# Designing an antibody Fv against a RelE/ParE family toxin

The target is a type II toxin-antitoxin system RelE/ParE family toxin from Jiella.

Target sequence: MSRLHFTPAADRDLAAIYIYSYARFGQAQADRYVTEIVRRCEAVASGRLPSRDASRYRKGLRSHRTGSHIVFHLDSGRGELLVVRILHSRMRLDDHL

Starting Fv, with each chain numbered sequentially: VH: QVQLQESGAEVMKPGASVKISCKATGYSFTSDDIEWMKQRPGGGLEYIGEIELDDGETYYNEKFKGKATFTADTSSNTAYMQLSSLTSEDSAVYYCARLESNGTYWGQGTTLTVSS VL: DIELTQSPATLSVTPGDSVSLSCRASQSRGIFVHWYQQKSHEPPRLLIKYLFILQSGIPSRFSGSGSGTDFTLSINSVETEDFGMYFCGQSKEDPSTFGGGTKLEIK

Backbone model:
């Protein structure tokens, strides 16, 4: 059974996304958006959604997009997915990875 | 194969101070953060705060500021929590915890008893 | 601080029953609710993170649901190893806070 884990940095990224989305779009939209981010992570972990190679930033790194954010993750080597960062697509990714 | 070993149980008198240790062994791939938690008998958990082992950066739950003080010894990979001015309200099991890629690892817990 | 109220305080069941444990927050928590299991003389064990994400090694008979202020941990066909304490926790606002727990015990 595929499992999903989050680093402390990824937890902070998700919280920050919620705070920003709440302030700009209200509670209902913020709830839907962060829920979709996590659901797509789970879909990647289970093999139902593909991911892209992101190894140019870090060996073994993969990514997928949800909305305006790119989720970066690693295979933990035990059939589990570790979310490392959740970054806005317009960020300078080299500075954050 | 990350392990967290806490110091042994303590029996203390009111007004004293105690220092609980949490030694991390094994290799970590994800973070050096050590979280501290309090659990009183029959009660739920309380988050106390956290410390990063590599640079000593701390965060405290406001409820525990002045009560708890975190330090770290990076050479021995050990976090410490000092509890000051002990009262019976401080009697609890104290856990340290660390997130790894394959789950969260908890220390075995340190039972603190503050009694007259 | 955000209050989490768990109910019932104790739930007595026979192995094979399906159960639901309730957690109600004083303010909306969205996805930022987590569930823990604790057996006697053991540290807590994270079961579910971010409302519905089942953690490694946790049987699929566990599931989480809810929205707004109302959250539920469901256990389909309780097994003998499932008896113990269950806590919900929230991480939307600092400090993280926890419910008082529900004891799941054999009838």
């Amino acid at each position: 059974m595929s499992r999903l884990h989050f680093t402390p940095a990824a937890d902070r990224d998700l919280a920050a996304i919620y705070i920003y989305s709440y302030a700009r779009f209200g509670q209902a939209q913020a709830d839907r958006y962060v829920t979709e981010i996590v659901r797509r992570c789970e879909a990647v972990a289970s093999g139902r959604l593909p991911s892209r190679d992101a190894s140019r930033y870090r060996k073994g790194l993969r990514s997928h997009r949800t909305g305006s954010h790119i989720v970066f993750h690693l295979d933990s080597g035990r059939g589990e997915l570790l979310v490392v960062r959740i970054l806005h697509s317009r960020m300078r990714l080299d500075d954050h990875l | 194969q990350v392990q967290l070993q806490e110091s042994g149980a303590e029996v203390m008198k009111p007004g004293a101070s105690v220092k609980i240790s949490c030694k991390a062994t094994g290799y970590s791939f994800t973070s050096d953060d050590i979280e501290w938690m309090k659990q009183r008998p029959g009660g739920g958990l309380e988050y106390i705060g956290e410390i990063e082992l590599d640079d000593g950066e701390t965060y405290y739950n406001e409820k525990f500021k002045g009560k708890a003080t975190f330090t770290a010894d990076t050479s021995s990979n050990t976090a410490y929590m000092q509890l000051s001015s002990l009262t019976s309200e401080d009697s609890a099991v104290y856990y340290c915890a660390r997130l790894e890629s394959n789950g969260t690892y908890w220390g075995q817990g340190t039972t603190l008893t503050v009694s007259s | 601080d955000i209050e989490l109220t768990q109910s019932p305080a104790t739930l007595s069941v026979t192995p094979g029953d399906s159960v639901s444990l309730s957690c109600r927050a004083s303010q909306s928590r969205g996805i930022f609710v987590h569930w823990y299991q604790q057996k006697s003389h053991e540290p807590p064990r994270l079961l579910i993170k971010y409302l519905f994400i089942l953690q490694s090694g946790i049987p699929s008979r566990f599931s989480g649901s809810g929205s707004g202020t109302d959250f539920t941990l469901s256990i389909n066909s309780v097994e003998t190893e499932d008896f113990g304490m269950y806590f919900c926790g929230q991480s939307k606002e600092d400090p993280s806070t926890f419910g008082g727990g529900t004891k799941l015990e054999i009838k």

All structures and binding effects described here are computed predictions, and none has been checked by experiment.

## CDR-H3 and the light-chain loops

Problem: The starting design is the first template, the best design so far against which a variant is judged. What does heavy-chain E100N, in CDR-H3, do?

Solution: It is expected to help. E100 has no stable contact with the target, and N100 only grazes target H5. Elsewhere, light-chain S56 loses its hydrogen bonds to target H5 and E80, and light-chain K92 loses its hydrogen bond to target Y18. These contacts do not explain the gain, though shedding an unpaired negative charge may contribute. E100N is carried into the template.

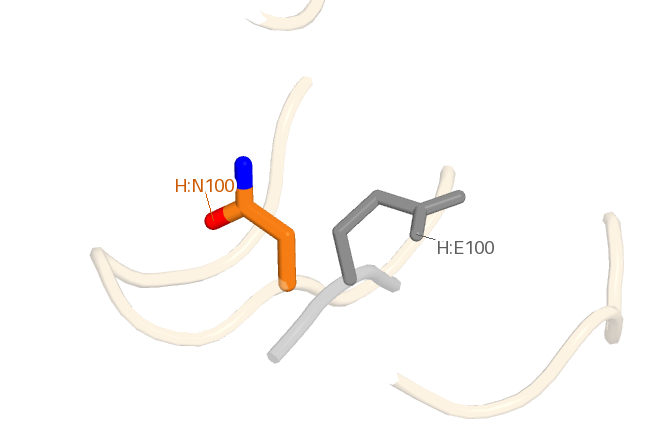
Heavy-chain E100N, with the old side chain in gray and the new one in orange; target residues, blue in the close-ups, are too distant to be drawn here. Here and below, any dashes link polar atoms that lie close in one sampled model; only those that persist from model to model count as bonds in the text.

Problem: Light-chain F52Y adds a hydroxyl to a ring in CDR-L2. How does this variant fare?

Solution: Computed binding goes down. F52 packs against T35, V38 and R39 on a target helix, whereas Y52 only brushes these residues and E42. The hydroxyl may keep the ring from settling against the helix. The variant gains a salt bridge from heavy-chain D33 to target R12, and hydrogen bonds from the heavy-chain S101 backbone to target S76 and from light-chain S56 to target E80, but these do not compensate. The template keeps F52.

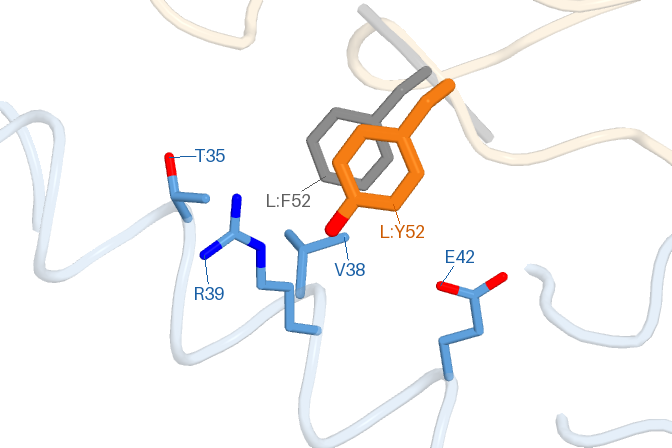
Light-chain F52Y beside target T35, V38, R39 and E42.

Problem: What happens with light-chain F52A, at the same position?

Solution: This substitution is expected to hurt badly. The variant yields no reliable model of the complex, so its contacts cannot be described. A methyl group probably cannot cover the surface that the phenyl ring occupies on target T35, V38 and R39. F52 stays.

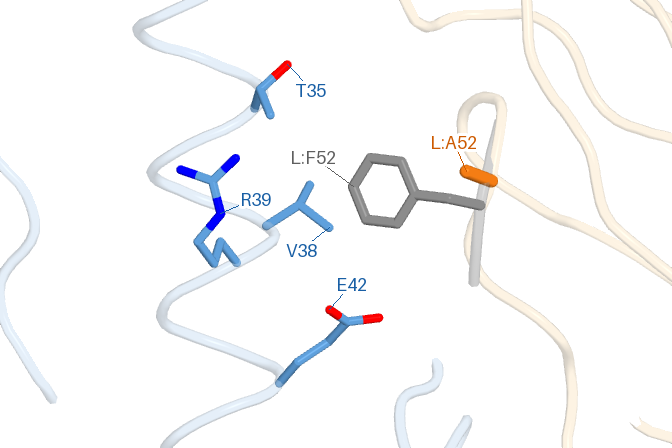
Light-chain F52A with target T35, V38, R39 and E42.

Problem: Light-chain I31F exchanges a branched side chain in CDR-L1 for an aromatic one. What is the effect?

Solution: Computed binding goes down sharply. I31 rests on target V34 and V38, a natural match between small hydrophobic surfaces. With F31, the Fv cannot be placed on the target with confidence. A plausible reading is that the rigid ring needs more room than this spot offers. The template retains I31.

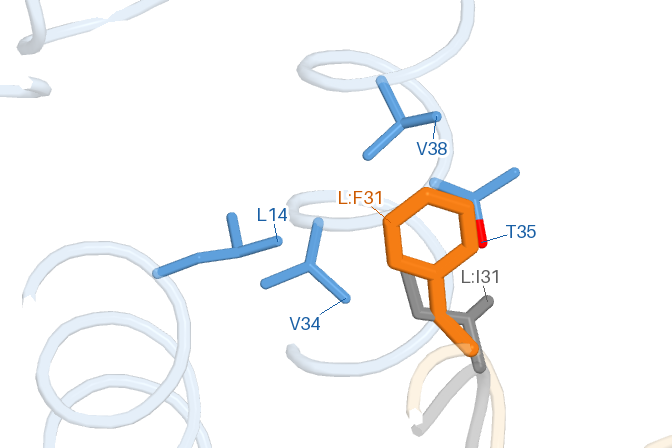
Light-chain I31F, superimposed on the template's pose, near target L14, V34, T35 and V38.

## Around target D11 and R12

Problem: How does heavy-chain E50W, in CDR-H2, compare with the template?

Solution: It is expected to hurt. E50 forms a salt bridge with target R12, which W50 hardly reaches. Tryptophan can stack with arginine in principle, but here it apparently makes a poor replacement for an opposite charge. Heavy-chain D33 picks up a salt bridge to R12 and heavy-chain N100 packs against target P8, without making up the loss. E50 remains.

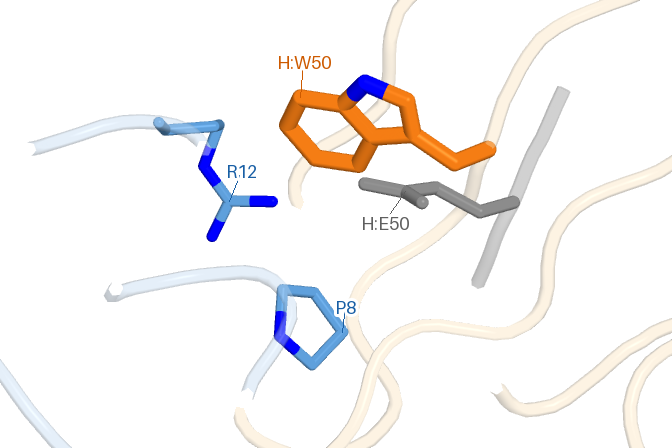
Heavy-chain E50W next to target P8 and R12.

Problem: Light-chain K49 is a framework residue just before CDR-L2. What follows from K49Y?

Solution: Computed binding goes down steeply. K49 lies against target F6 and forms a salt bridge with target D11, while the tyrosine variant has no dependable binding pose. Lysine seems suited to both roles, with a flexible hydrocarbon stem for the ring and a positive tip for the carboxylate. Tyrosine lacks the charge and is bulkier, and either difference could matter. K49 is kept.

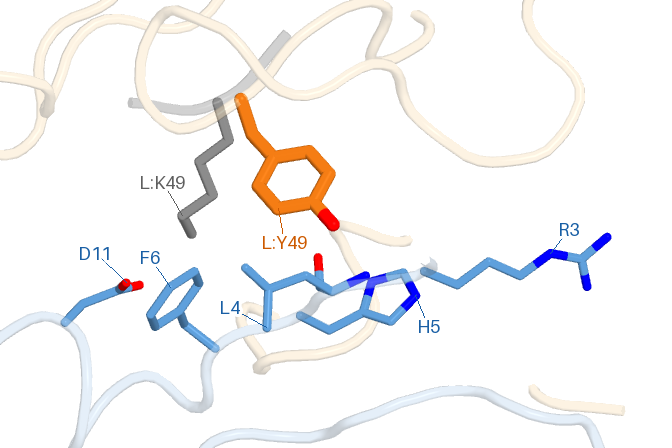
Light-chain K49Y, overlaid on the template's pose, with target R3, L4, H5, F6 and D11.

Problem: Heavy-chain L99Q puts an amide into CDR-H3. Does the prediction shift?

Solution: Computed binding stays about level. L99 makes only glancing contact with target F6, T7 and P8. Q99 hydrogen-bonds to target D11, and heavy-chain D33 gains a salt bridge to target R12. Polar groups give up bonds to water when they pair at an interface, which may be why the new contacts bring no net benefit. The template keeps L99.

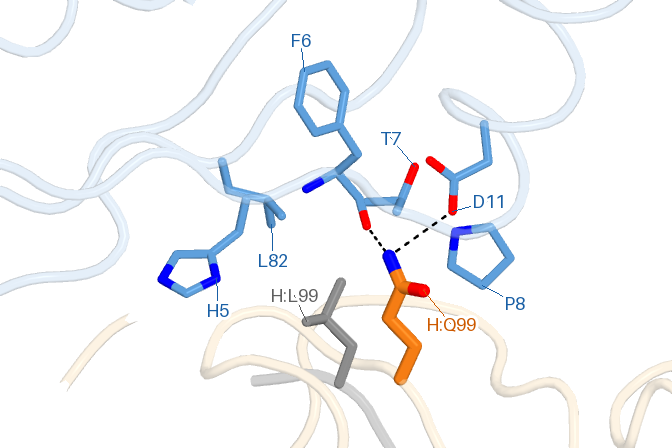
Heavy-chain L99Q among target H5, F6, T7, P8, D11 and L82.

## CDR-L3 and CDR-L2

Problem: What does light-chain K92L, in CDR-L3, do to the design?

Solution: It is expected to help greatly. K92 packs against target Y18 alone, whereas L92 reaches across A15, Y18 and I19. These residues form a largely nonpolar patch on one face of a helix, and a compact, branched, uncharged side chain probably fits it better than lysine does. A backbone-to-backbone hydrogen bond also appears between light-chain L54 and target S2. K92L joins E100N in the template.

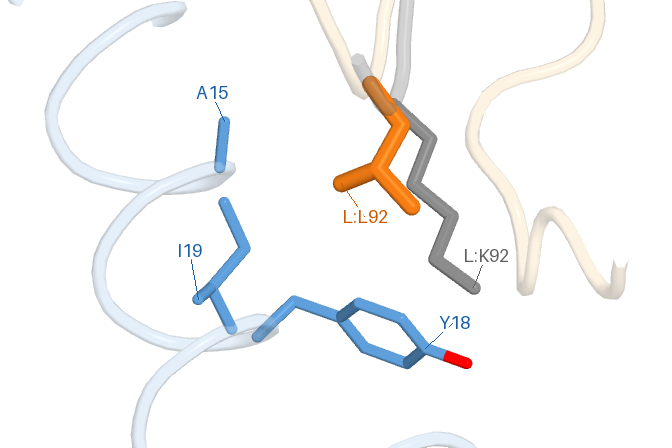
Light-chain K92L against target A15, Y18 and I19.

Problem: Light-chain L92W enlarges the side chain just introduced. How does it compare?

Solution: Computed binding goes down a long way. W92 packs against the same target residues as L92, namely A15, Y18 and I19, but contacts shift elsewhere. Light-chain S28 and I31 gain packing against target Q27 and T35, respectively, and the light-chain G30 backbone hydrogen-bonds to target Y18. Meanwhile, light-chain L54 and S56 lose their hydrogen bonds to the backbone of target S2. The large indole may nudge the light chain into a less favorable position. L92 stays.

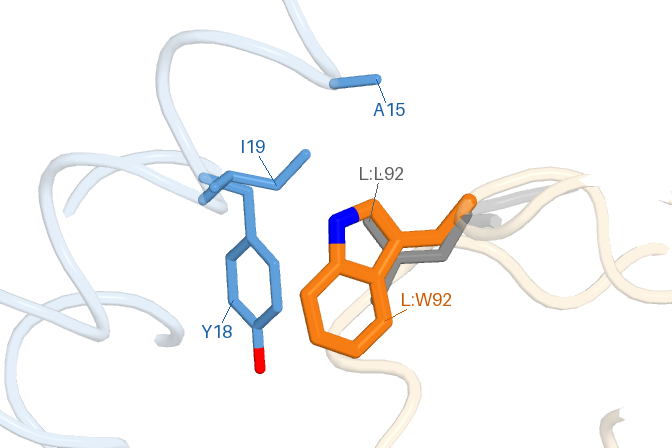
Light-chain L92W with target A15, Y18 and I19.

Problem: Back in CDR-L2, what is the result of light-chain F52L?

Solution: Leucine is expected to hurt here. F52 packs against target T35, V38 and R39, but L52 keeps no consistent contact with the target. Taken with the tyrosine and alanine variants, this suggests that the site favors the reach and flat face of an unsubstituted phenyl ring, and that hydrophobicity alone is insufficient. F52 is retained.

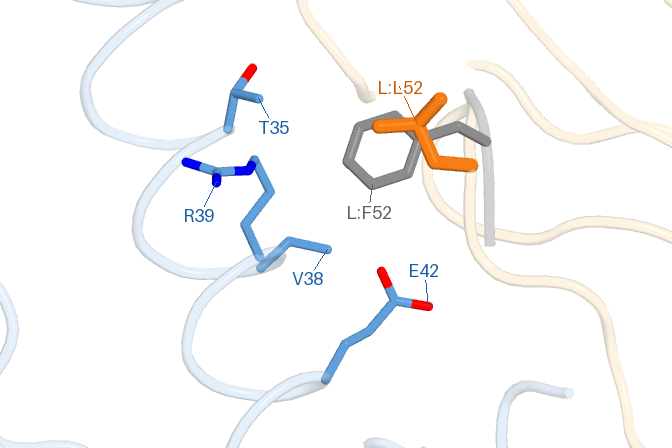
Light-chain F52L facing target T35, V38, R39 and E42.

Problem: Light-chain Y50A shortens another CDR-L2 side chain. What happens?

Solution: Computed binding goes down markedly. Y50 packs against target F6 and L14 and hydrogen-bonds to target D11, while A50 makes no lasting contact. Tyrosine appears to suit this mixed site by offering a ring to the nonpolar residues and a hydroxyl to the acid. New packing between heavy-chain S101 and target L82 does not rescue the variant, and Y50 remains.

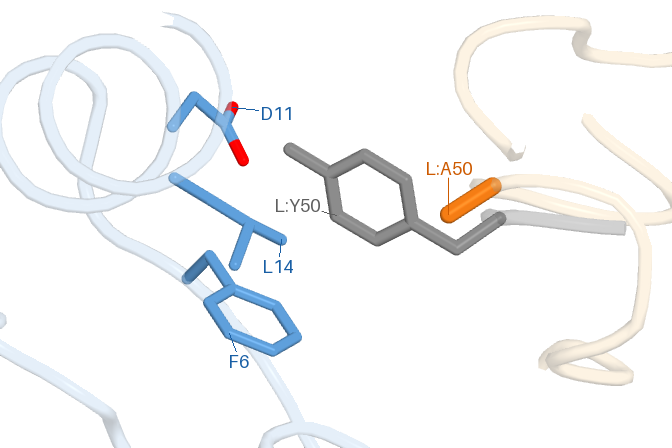
Light-chain Y50A near target F6, D11 and L14.

## The heavy-chain loops and CDR-L2

Problem: Heavy-chain D33Y replaces an acid in CDR-H1 with an aromatic residue. How does the variant fare?

Solution: Computed binding goes up. D33 only skims target P8 and R12, whereas Y33 packs against T7 and P8 at the start of a helix. Aromatic rings often sit well on proline, which may explain the gain. Nearby contacts also fill in: heavy-chain E50 packs against target P8, heavy-chain Y59 against target R12, and heavy-chain L99 against target T7. Light-chain S56 loses its hydrogen bond to the backbone of target S2. D33Y is carried into the template.

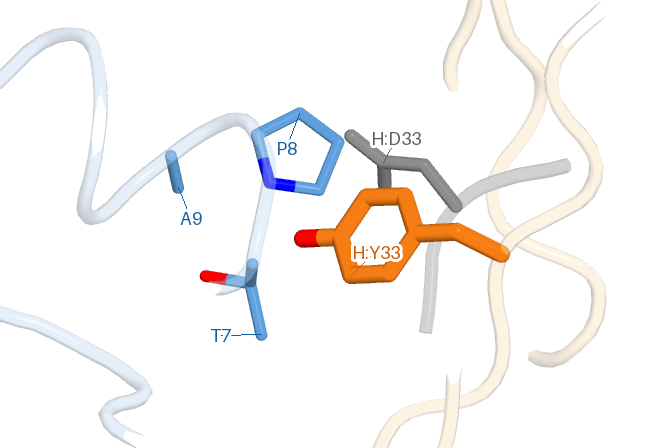
Heavy-chain D33Y with target T7, P8 and A9, the earlier binder superimposed on the new pose.

Problem: What is the effect of heavy-chain S101V, in CDR-H3?

Solution: It is expected to make little difference. S101 packs against target L82, but V101 merely grazes target E80, and heavy-chain L99 loses its packing against target T7. The more hydrophobic side chain does not settle on L82, and the lost contacts seem to carry little weight. The template keeps S101.

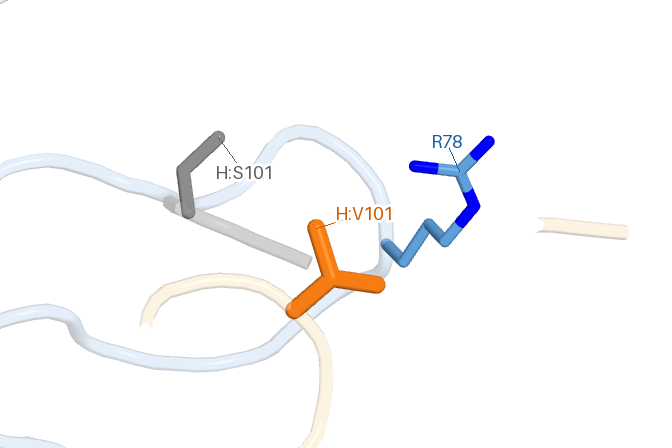
Heavy-chain S101V near target R78, the earlier binder overlaid on the new pose.

Problem: Heavy-chain Y59N trades a ring in CDR-H2 for a small amide. What changes?

Solution: Computed binding is essentially unchanged. Y59 packs against target R12, while N59 has only slight contact with it. That packing appears dispensable, perhaps because the arginine already has acidic partners in heavy-chain E50 and light-chain D94. With nothing gained, Y59 stays.

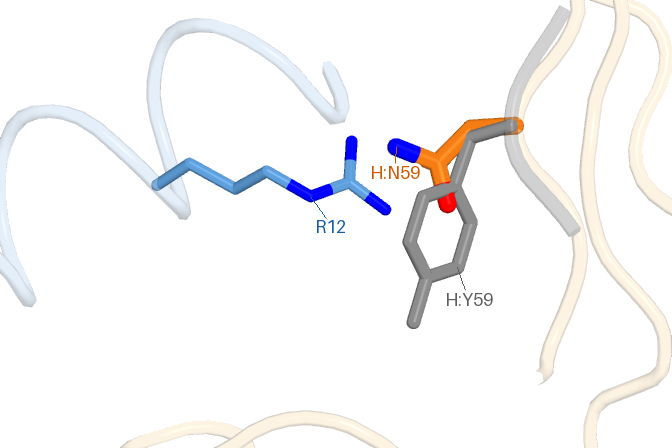
Heavy-chain Y59N beside target R12.

Problem: How does light-chain Y50V, in CDR-L2, compare with the template?

Solution: It is expected to hurt severely. V50 packs against target V38, but gives up the tyrosine's packing against target F6 and L14 and its hydrogen bond to D11. Light-chain I31 also loses its packing against V38, and light-chain D94 loses its salt bridge to target R12. Like alanine, valine is probably too short for this site, and it has no hydrogen-bonding group. Neither variant separates the ring's contribution from the hydroxyl's. Y50 is kept.

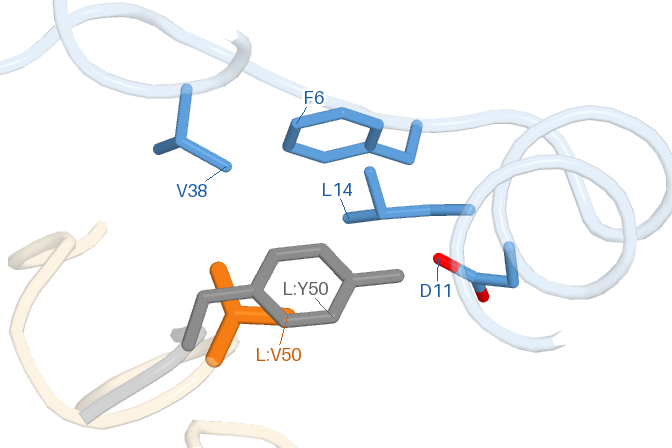
Light-chain Y50V with target F6, D11, L14 and V38.

Problem: Heavy-chain S31T adds a methyl group in CDR-H1. What does it do?

Solution: Computed binding holds roughly steady. Neither S31 nor T31 makes a persistent contact with the target, so the extra methyl presumably has nothing to pack against. The template keeps S31.

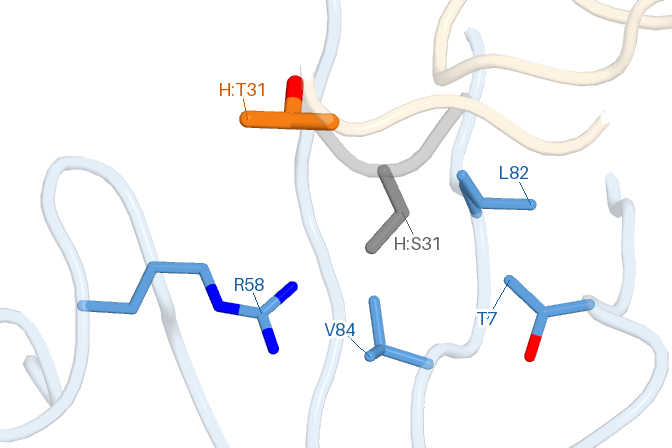
Heavy-chain S31T with target T7, R58, L82 and V84.

## The interface as a whole

The best design combines heavy-chain D33Y/E100N with light-chain K92L. Its computed binding is far above that of the starting design, and its interface is modeled with confidence.

Final sequence: VH: QVQLQESGAEVMKPGASVKISCKATGYSFTSDYIEWMKQRPGGGLEYIGEIELDDGETYYNEKFKGKATFTADTSSNTAYMQLSSLTSEDSAVYYCARLNSNGTYWGQGTTLTVSS VL: DIELTQSPATLSVTPGDSVSLSCRASQSRGIFVHWYQQKSHEPPRLLIKYLFILQSGIPSRFSGSGSGTDFTLSINSVETEDFGMYFCGQSLEDPSTFGGGTKLEIK

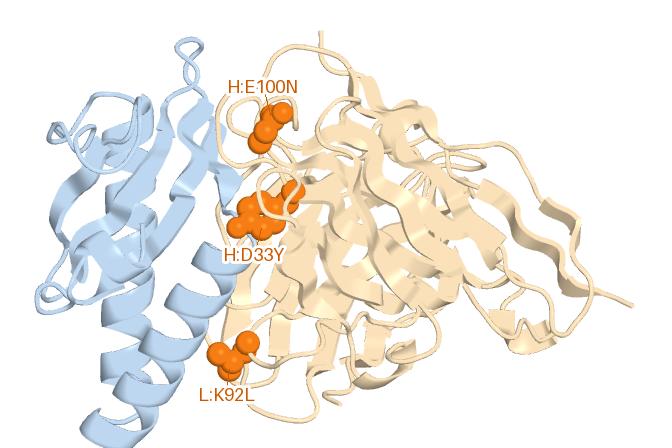
The final complex, with the target in pale blue, the binder in pale orange and the side chains that differ from the start as orange spheres.

The predictions favor a light chain that fits the target's helices closely. Light-chain K49 supplies a positive charge for target D11, and light-chain Y50 adds a hydroxyl for the same acid and a ring for target F6 and L14. Target V34 and V38 suit the branched side chain of light-chain I31, while the surface of target T35, V38 and R39 prefers phenylalanine at light-chain 52. The patch of target A15, Y18 and I19 favors a medium-sized hydrophobic residue, leucine, at light-chain 92.

On the heavy chain, the predictions favor tyrosine at 33 over target T7 and P8, an acid at 50 for target R12, and neutral asparagine over glutamate at 100. Heavy-chain positions 31, 59, 99 and 101 tolerate the substitutions tried, without predicted benefit.

The changes to avoid, by these predictions, are shrinking the rings at light-chain 50 and 52, adding a hydroxyl at light-chain 52, placing bulky aromatics at light-chain 31 or 92, and trading the charges at light-chain 49 or heavy-chain 50 for rings. Extra polar contacts alone are a poor guide here, since the clearest modeled gain comes from matching a side chain's size and shape to a nonpolar patch.